Substitutions in a nanobody against an NADPH-dependent FMN reductase-like domain-containing protein

The target was an NADPH-dependent FMN reductase-like domain-containing protein from Paenibacillaceae: MNIVIIAGSNRKGATSTRLAEYVEGLIKEQHANVKLFDLYRSPVPFYSTDQPYSDHAALKELKQAVLNADGIILATPEYHGSISGVLKNALDHLSQEHFGNKPVLSMSSSGGAVGVSSLQQLQAIVRNLHGINMPEWISIGGEQRNWFEPGGSGVGHDMEVRIRRALGAFLEFTQRLAVKV

The starting nanobody, numbered sequentially along its chain: QVQLQESGGGLVQAGGSLRLSCTTSGFTSKFSVLSWFRQAPGEEREFVGEILTLGGATRYADSVKGRFTISRDNAKNTFYLQMNSLKTEDTAVYYCARESLLELMLGRGDDPPWGQGTQVTVSS

Predicted structure:
């Protein structure tokens, strides 16, 4: 079972990226194959219908990682009530070929109490890409962000349970859809 | 055919300890919640605690926190309820359950198969 995580921030040390890394660690404990694609470390070109991108190494790696994935995890900060521009740009390079019939788990971080607006917009984008939105998502906001900062107290017990429940359901669904006939 | 078998119940004096076992078979899901419930005479079945197969995170009802511990043995498809510092209020039939996290999330009205349970009686 192959999982790809797209960390949708171009800011060093972003909370959403640290959340993605935390989830990556939980998946590795299960001995599942996981690849974290960090848009800060591997930015992709601005999407245009007029340009061939066949030689761009980071974009080729992103496309191949999502194509080979059985399940997709998207992490984003909430910017202006929406997903990050870099995540949207990365998704604009992708299509039904990459997302079709794959479970997608959405995650967000927000300065406010909850990042619901960005998560709702991700549902629409994923549906358009023919991905399968998980019914549950992961939202980190307010003081919960401190749990992911350097020197922080770590994830609180209640949040850890919530993350593991949502992730566990995602992994189970992904496993069931990956079963060969 | 999914099956659950509770065992380890009995009579114990207040302040004592008891360990319950639940053996499961026929379940195909990898990512599950393993739970203990109890039902005292004339009461509704109530949640006692759970353990997730994904990393072993636990959660307990307030009435049992610090006294009860859930653990599992994946090699034997068995999980346990260690009950310490027992009180007369803990007297009940104890049931175990195993549910897929996906099915719970989907709210499919899945009613887990209940076993016969195991009686725990705490005398004063």
């Amino acid at each position: 079972m192959n999982i790809v995580i797209i960390a949708g921030s171009n800011r060093k040390g972003a909370t959403s990226t640290r959340l993605a890394e935390y989830v990556e660690g939980l998946i590795k404990e299960q001995h599942a194959n996981v690849k974290l694609f960090d848009l800060y470390r591997s930015p992709v070109p601005f999407y245009s219908t007029d340009q061939p991108y066949s030689d761009h190494a980071a974009l080729k790696e992103l496309k191949q990682a999502v194509l080979n994935a059985d399940g997709i995890i998207l992490a984003t900060p909430e910017y202006h009530g929406s997903i990050s521009g870099v995540l949207k740009n990365a998704l604009d390079h992708l299509s039904q070929e990459h997302f079709g019939n794959k479970p997608v788990l959405s995650m967000s971080s927000s300065g406010g109490a909850v990042g619901v607006s960005s998560l709702q917009q991700l549902q629409a984008i994923v549906r358009n890409l023919h991905g399968i939105n998980m019914p549950e998502w992961i939202s980190i906001g307010g003081e919960q962000r401190n749990w992911f900062e350097p020197g922080g107290s770590g994830v609180g017990h209640d949040m850890e349970v919530r993350i593991r429940r949502a992730l566990g359901a995602f992994l189970e669904f992904t496993q069931r859809l990956a079963v060969k006939v | 055919q999914v099956q659950l078998q509770e065992s380890g119940g009995g009579l114990v004096q207040a302040g004592g300890s008891l360990r319950l076992s639940c053996t499961t078979s026929g379940f195909t899901s990898k990512f599950s919640v393993l739970s203990w419930f109890r039902q005292a005479p004339g009461e509704e079945r109530e949640f006692v605690g759970e353990i997730l197969t994904l990393g072993g995170a636990t959660r307990y009802a307030d009435s049992v926190k610090g006294r009860f511990t859930i653990s599992r043995d994946n090699a034997k498809n068995t999980f346990y309820l260690q009950m310490n510092s027992l009180k007369t209020e803990d007297t009940a039939v104890y049931y175990c359950a195993r549910e897929s996290l996906l099915e719970l999330m989907l709210g499919r009205g899945d009613d887990p198969p209940w076993g016969q349970g195991t009686q725990v009686t705490v005398s004063s």

All structures and binding outcomes described here were predicted by computation, and none was measured.

1. The first trial changed L to H at position 101, in CDR3, where the leucine lay against R165, G168 and A169 on a target helix. The variant ranked far lower than the starting design, which remained the current lead. It could not be placed reliably on the target. Glycine and alanine leave a shallow, largely nonpolar patch on a helix, which probably suited an aliphatic side chain better than a polar ring.

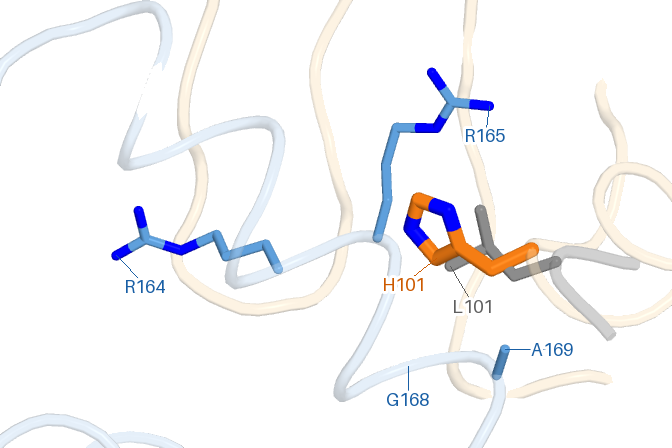
L to H at position 101, with the old side chain in gray, the new one in orange and target residues R164, R165, G168 and A169 in blue. Throughout, dashed lines are the polar contacts of just the one model drawn; the text goes by what most predictions agree on, which may be fewer bonds.

2. Further along CDR3, M to Y at position 105 replaced a side chain that touched the target's loop residues M134, P135 and E136 and its helical A169. This design also ranked far lower, and its position on the target was uncertain. The space between loop and helix may have been too tight for a rigid aromatic ring.

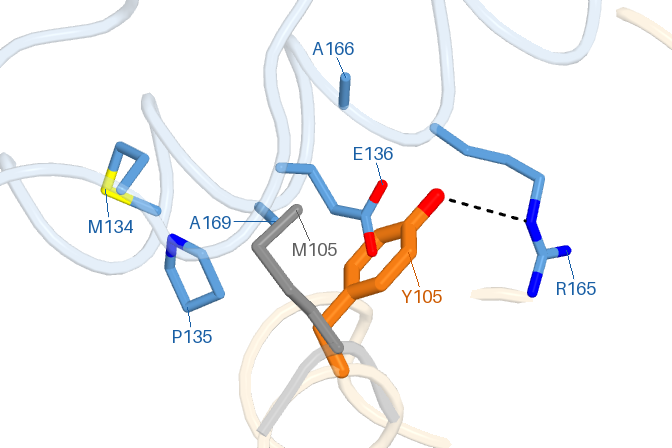
M to Y at position 105, with target residues M134, P135, E136, R165, A166 and A169.

3. In CDR1, F to S at position 31 removed a ring that rested against target Q30, G168, L171 and E172, at a position whose backbone was hydrogen-bonded to E172. The result ranked far below the current lead. No dependable model of the complex emerged, but serine presumably could not replace the broad nonpolar surface of the phenylalanine.

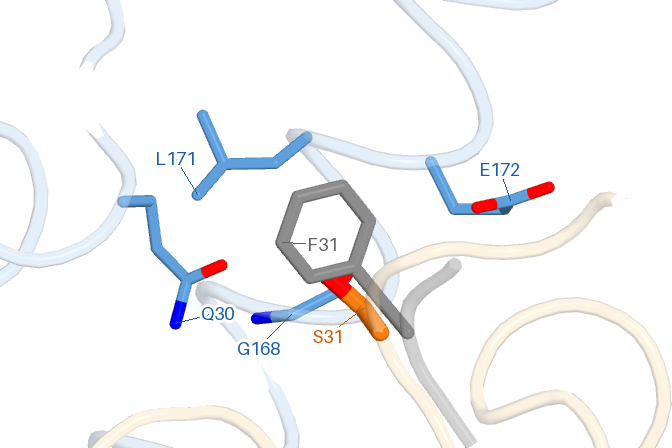
F to S at position 31, with target residues Q30, G168, L171 and E172.

4. G to S at position 55 added a side chain to a CDR2 residue that only grazed target E29, Q30 and R164. The ranking fell steeply, and the variant had no convincing placement. Such light contacts did not explain the loss. The loop may have needed a backbone conformation that glycine adopts more easily than serine.

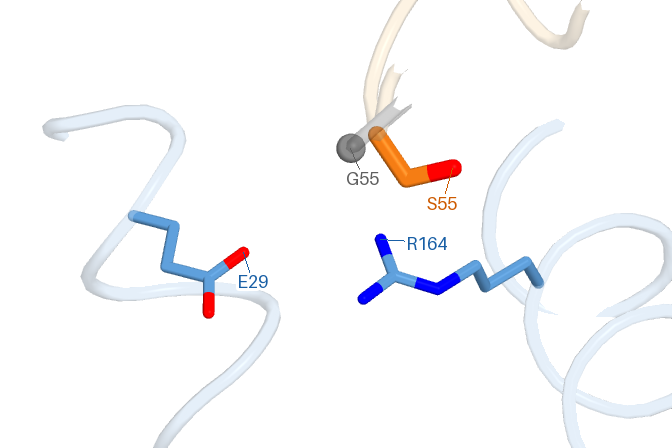
G to S at position 55, laid onto the earlier design's pose, with target residues E29 and R164.

5. D to S at position 110 removed a negative charge from a CDR3 residue with no consistent contact with the target. The design ranked about level with the current lead and was not kept. Serine made no lasting contact either, so the position probably mattered little to the interface.

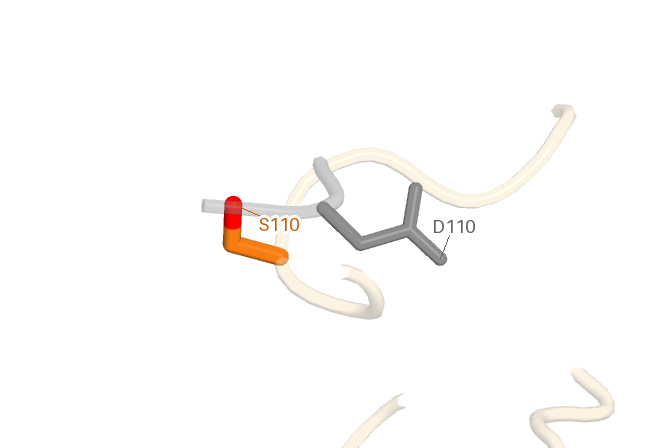
D to S at position 110, with no target residue near enough to be drawn.

6. A to V at position 57 enlarged a CDR2 side chain that just reached target V161 and R164. This variant ranked higher and became the current lead. The valine sat against target E160 and R164, one helical turn apart. Both are charged at their tips but have nonpolar stems, and the added methyl groups likely filled space beside them.

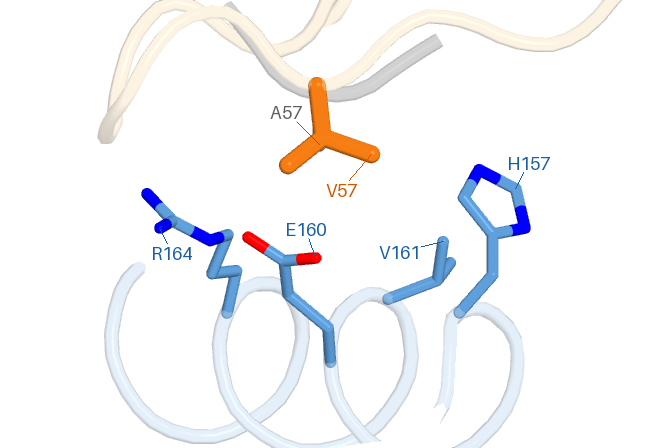
A to V at position 57, with target residues H157, E160, V161 and R164.

7. With V57 in place, M to A at position 105 shortened the side chain lying against target M134, P135, E136 and A169. The design ranked higher, and the substitution was carried forward. Alanine retained only the contact with E136, and elsewhere the binder's R59 no longer sat close to the like-charged target R165. Since tyrosine had fared so badly here, a plausible reading was that the site was crowded and even methionine cost more than its contacts returned.

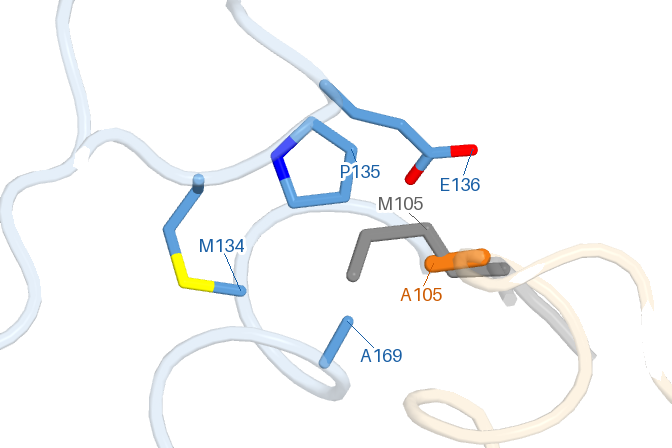
M to A at position 105, with target residues M134, P135, E136 and A169.

8. K to R at position 30 exchanged basic residues in CDR1, where the lysine's backbone was hydrogen-bonded to target E172. The ranking hardly moved, and the current lead kept its lysine. Arginine preserved that bond and added one to the backbone of target Q30. The new bond may have done little more than replace one to water.

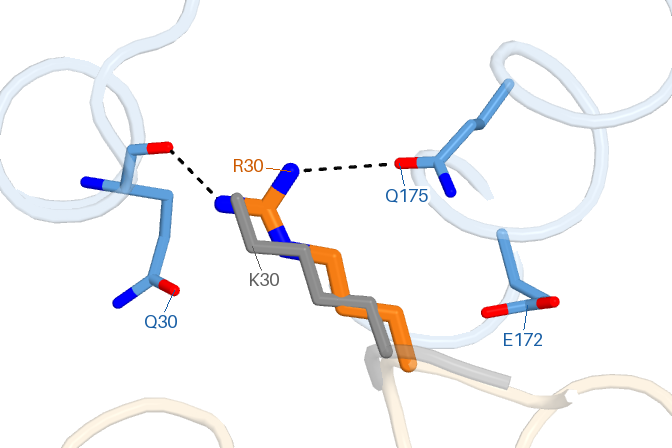
K to R at position 30 of the binder, with target residues Q30, E172 and Q175.

9. L to F at position 54 altered a CDR2 residue that contacted target Q30, R164 and L167 and made a backbone hydrogen bond to R164. The variant ranked higher and took over as the current lead. Phenylalanine kept those interactions and also reached target L26, G168 and L171, apparently filling a hydrophobic groove between helices more completely. That seemed to outweigh the loss of binder F31's backbone bond to target E172 and binder L52's contact with target R164.

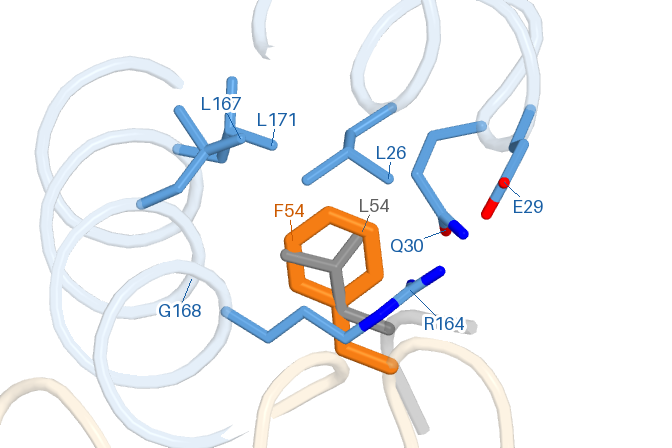
L to F at position 54, with target residues L26, E29, Q30, R164, L167, G168 and L171.

10. L to V at position 101 put a shorter, branched residue where leucine covered target R165, G168 and A169. It ranked about the same, so leucine stayed. Valine gave up R165 but still covered G168 and A169, while the binder's L52 and L102 gained contacts with target V161 and A169, respectively. Taken with the histidine trial, this suggested that aliphatic character mattered more here than exact length.

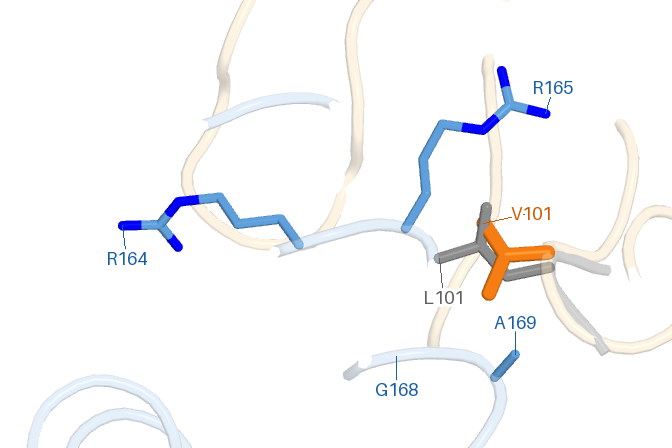
L to V at position 101, with target residues R164, R165, G168 and A169.

11. V to D at position 33 introduced an acid into CDR1, where valine had only brushed target R165. The design ranked far lower than the current lead. The aspartate did form a salt bridge with R165, and binder S100 gained a hydrogen bond to target E172. However, the binder's K30 lost its backbone bond to E172, and its F54 and V57 lost contact with target L26 and R164, respectively. The salt bridge probably could not repay both the disturbed packing and the cost of stripping water from a carboxylate.

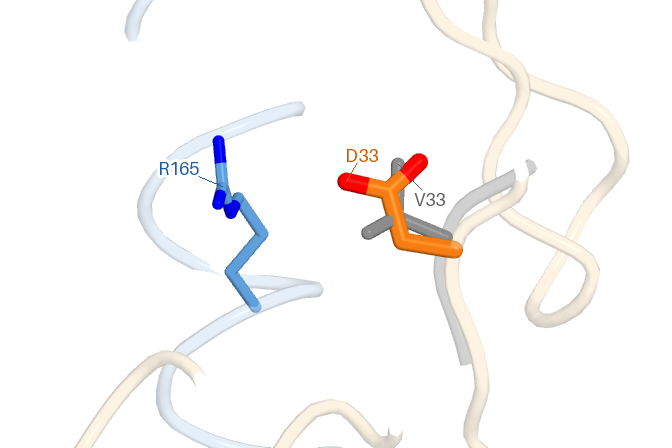
V to D at position 33, with target residue R165.

12. L to D at position 52 placed an acid in CDR2, where leucine leaned on target R165. It too ranked far lower. The aspartate made no salt bridge and only skimmed target R164, and the bridge between binder E103 and target R176 disappeared. Leucine had likely been covering the nonpolar stem of R165, something a short, charged side chain could not do.

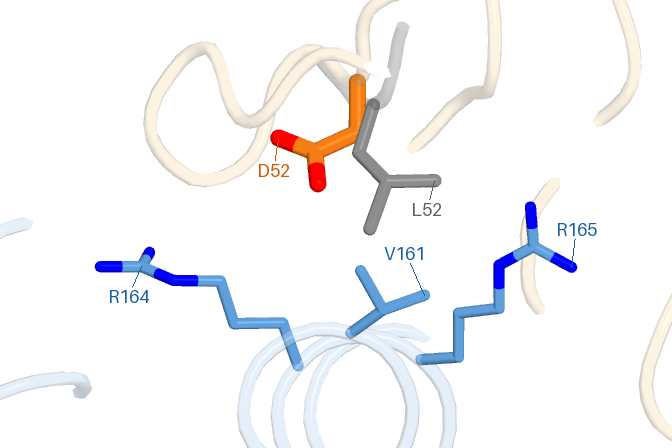
L to D at position 52, with target residues V161, R164 and R165.

13. V to L at position 33 lengthened the nonpolar side chain at the fringe of target R165. The ranking was essentially unchanged, and valine was retained. Leucine touched R165 just as lightly, while binder L52 gained contact with target V161 and binder E50 lost its salt bridge to R165. The position seemed to tolerate extra nonpolar bulk much better than a negative charge.

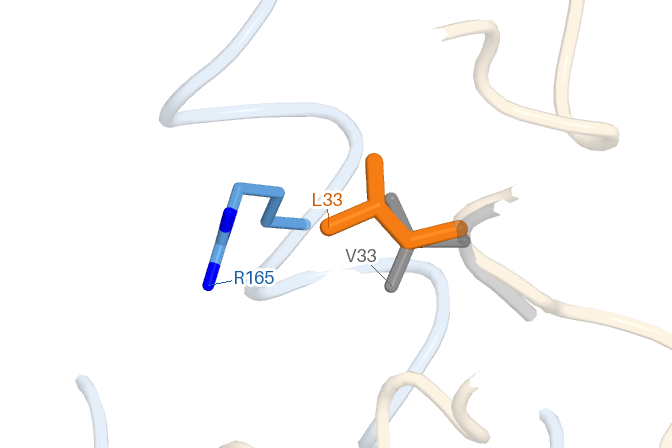
V to L at position 33, with target residue R165.

14. R to T at position 59 removed a positive charge from CDR2 that, in the model of the current lead, again lay near target R165. The variant ranked higher and became the current lead. Threonine rested against target H157 and formed a hydrogen bond with it. Both the new contact and the relief of charge repulsion could have helped, and this trial did not separate them.

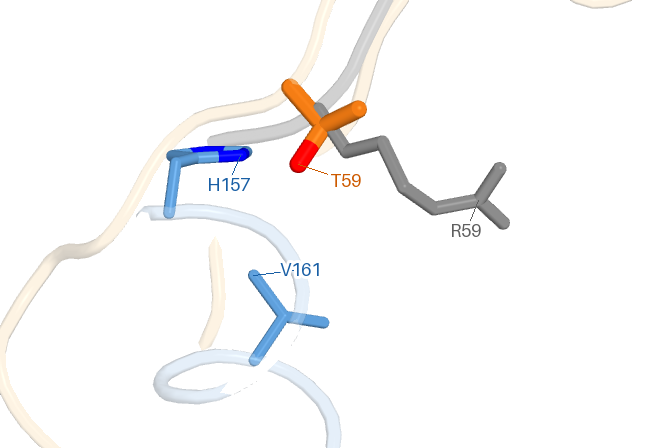
R to T at position 59, with target residues H157 and V161.

15. T to E at position 58 changed the neighbouring residue, whose backbone was hydrogen-bonded to target H157. The design ranked alongside the current lead and did not replace it. Glutamate kept the bond, and binder L52 regained contact with target R164. Because position 58 met the target through its main chain, the side chain probably counted for little.

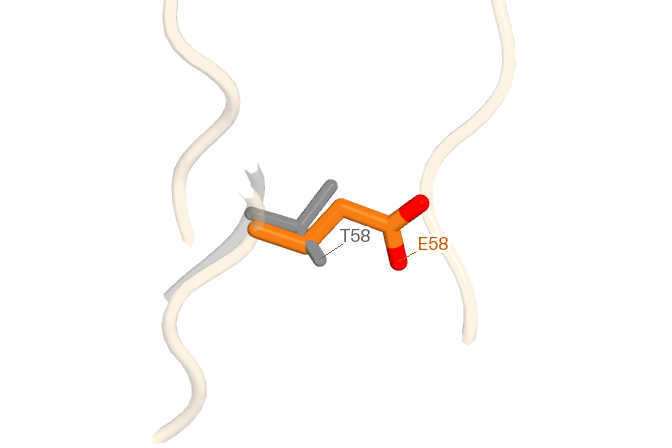
T to E at position 58, with no target residue near enough to be drawn.

The best design overall came from trial 14 and combined L to F at position 54, A to V at position 57, R to T at position 59 and M to A at position 105. It ranked far higher than the starting nanobody, and its interface was predicted with confidence.

Its sequence was: QVQLQESGGGLVQAGGSLRLSCTTSGFTSKFSVLSWFRQAPGEEREFVGEILTFGGVTTYADSVKGRFTISRDNAKNTFYLQMNSLKTEDTAVYYCARESLLELALGRGDDPPWGQGTQVTVSS

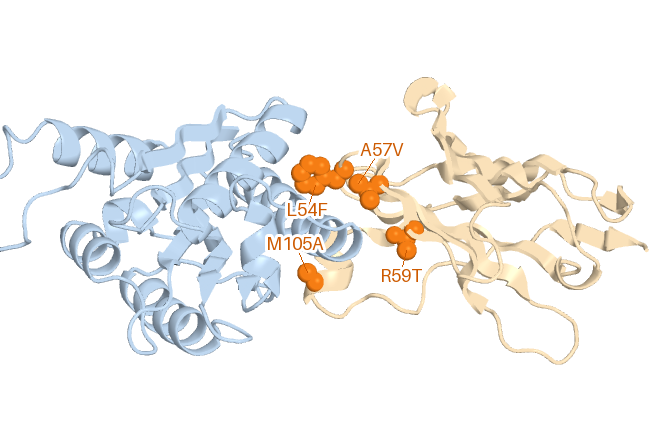
The whole final complex, with the target in pale blue, the binder in pale orange and the side chains that differ from the start as orange spheres.

The predictions favored a binder that laid nonpolar side chains along the target's helical face from H157 to R176. Aromatic rings suited binder positions 31 and 54, where they reached from that face across to target Q30 and, for F54, L26. Aliphatic residues suited position 52 against target V161 and R165, position 57 against E160 and R164, and position 101 over G168 and A169, where leucine and valine served about equally. Binder L102, which was never varied, covered target E172, F173 and R176.

Around this core, the predictions favored a small residue at binder position 105, glycine at 55 and a neutral hydrogen-bonding residue such as threonine at 59. The final model also held a salt bridge from binder E50 to target R165, hydrogen bonds from binder S29 and the K30 backbone to target E172, and one from the binder's T58 backbone to target H157. The changes to avoid were histidine at 101, serine at 31 or 55, tyrosine at 105 and aspartate at 33 or 52. Near target R165, replacing a like charge improved predicted binding, whereas trading a nonpolar residue for an opposite charge made it much worse.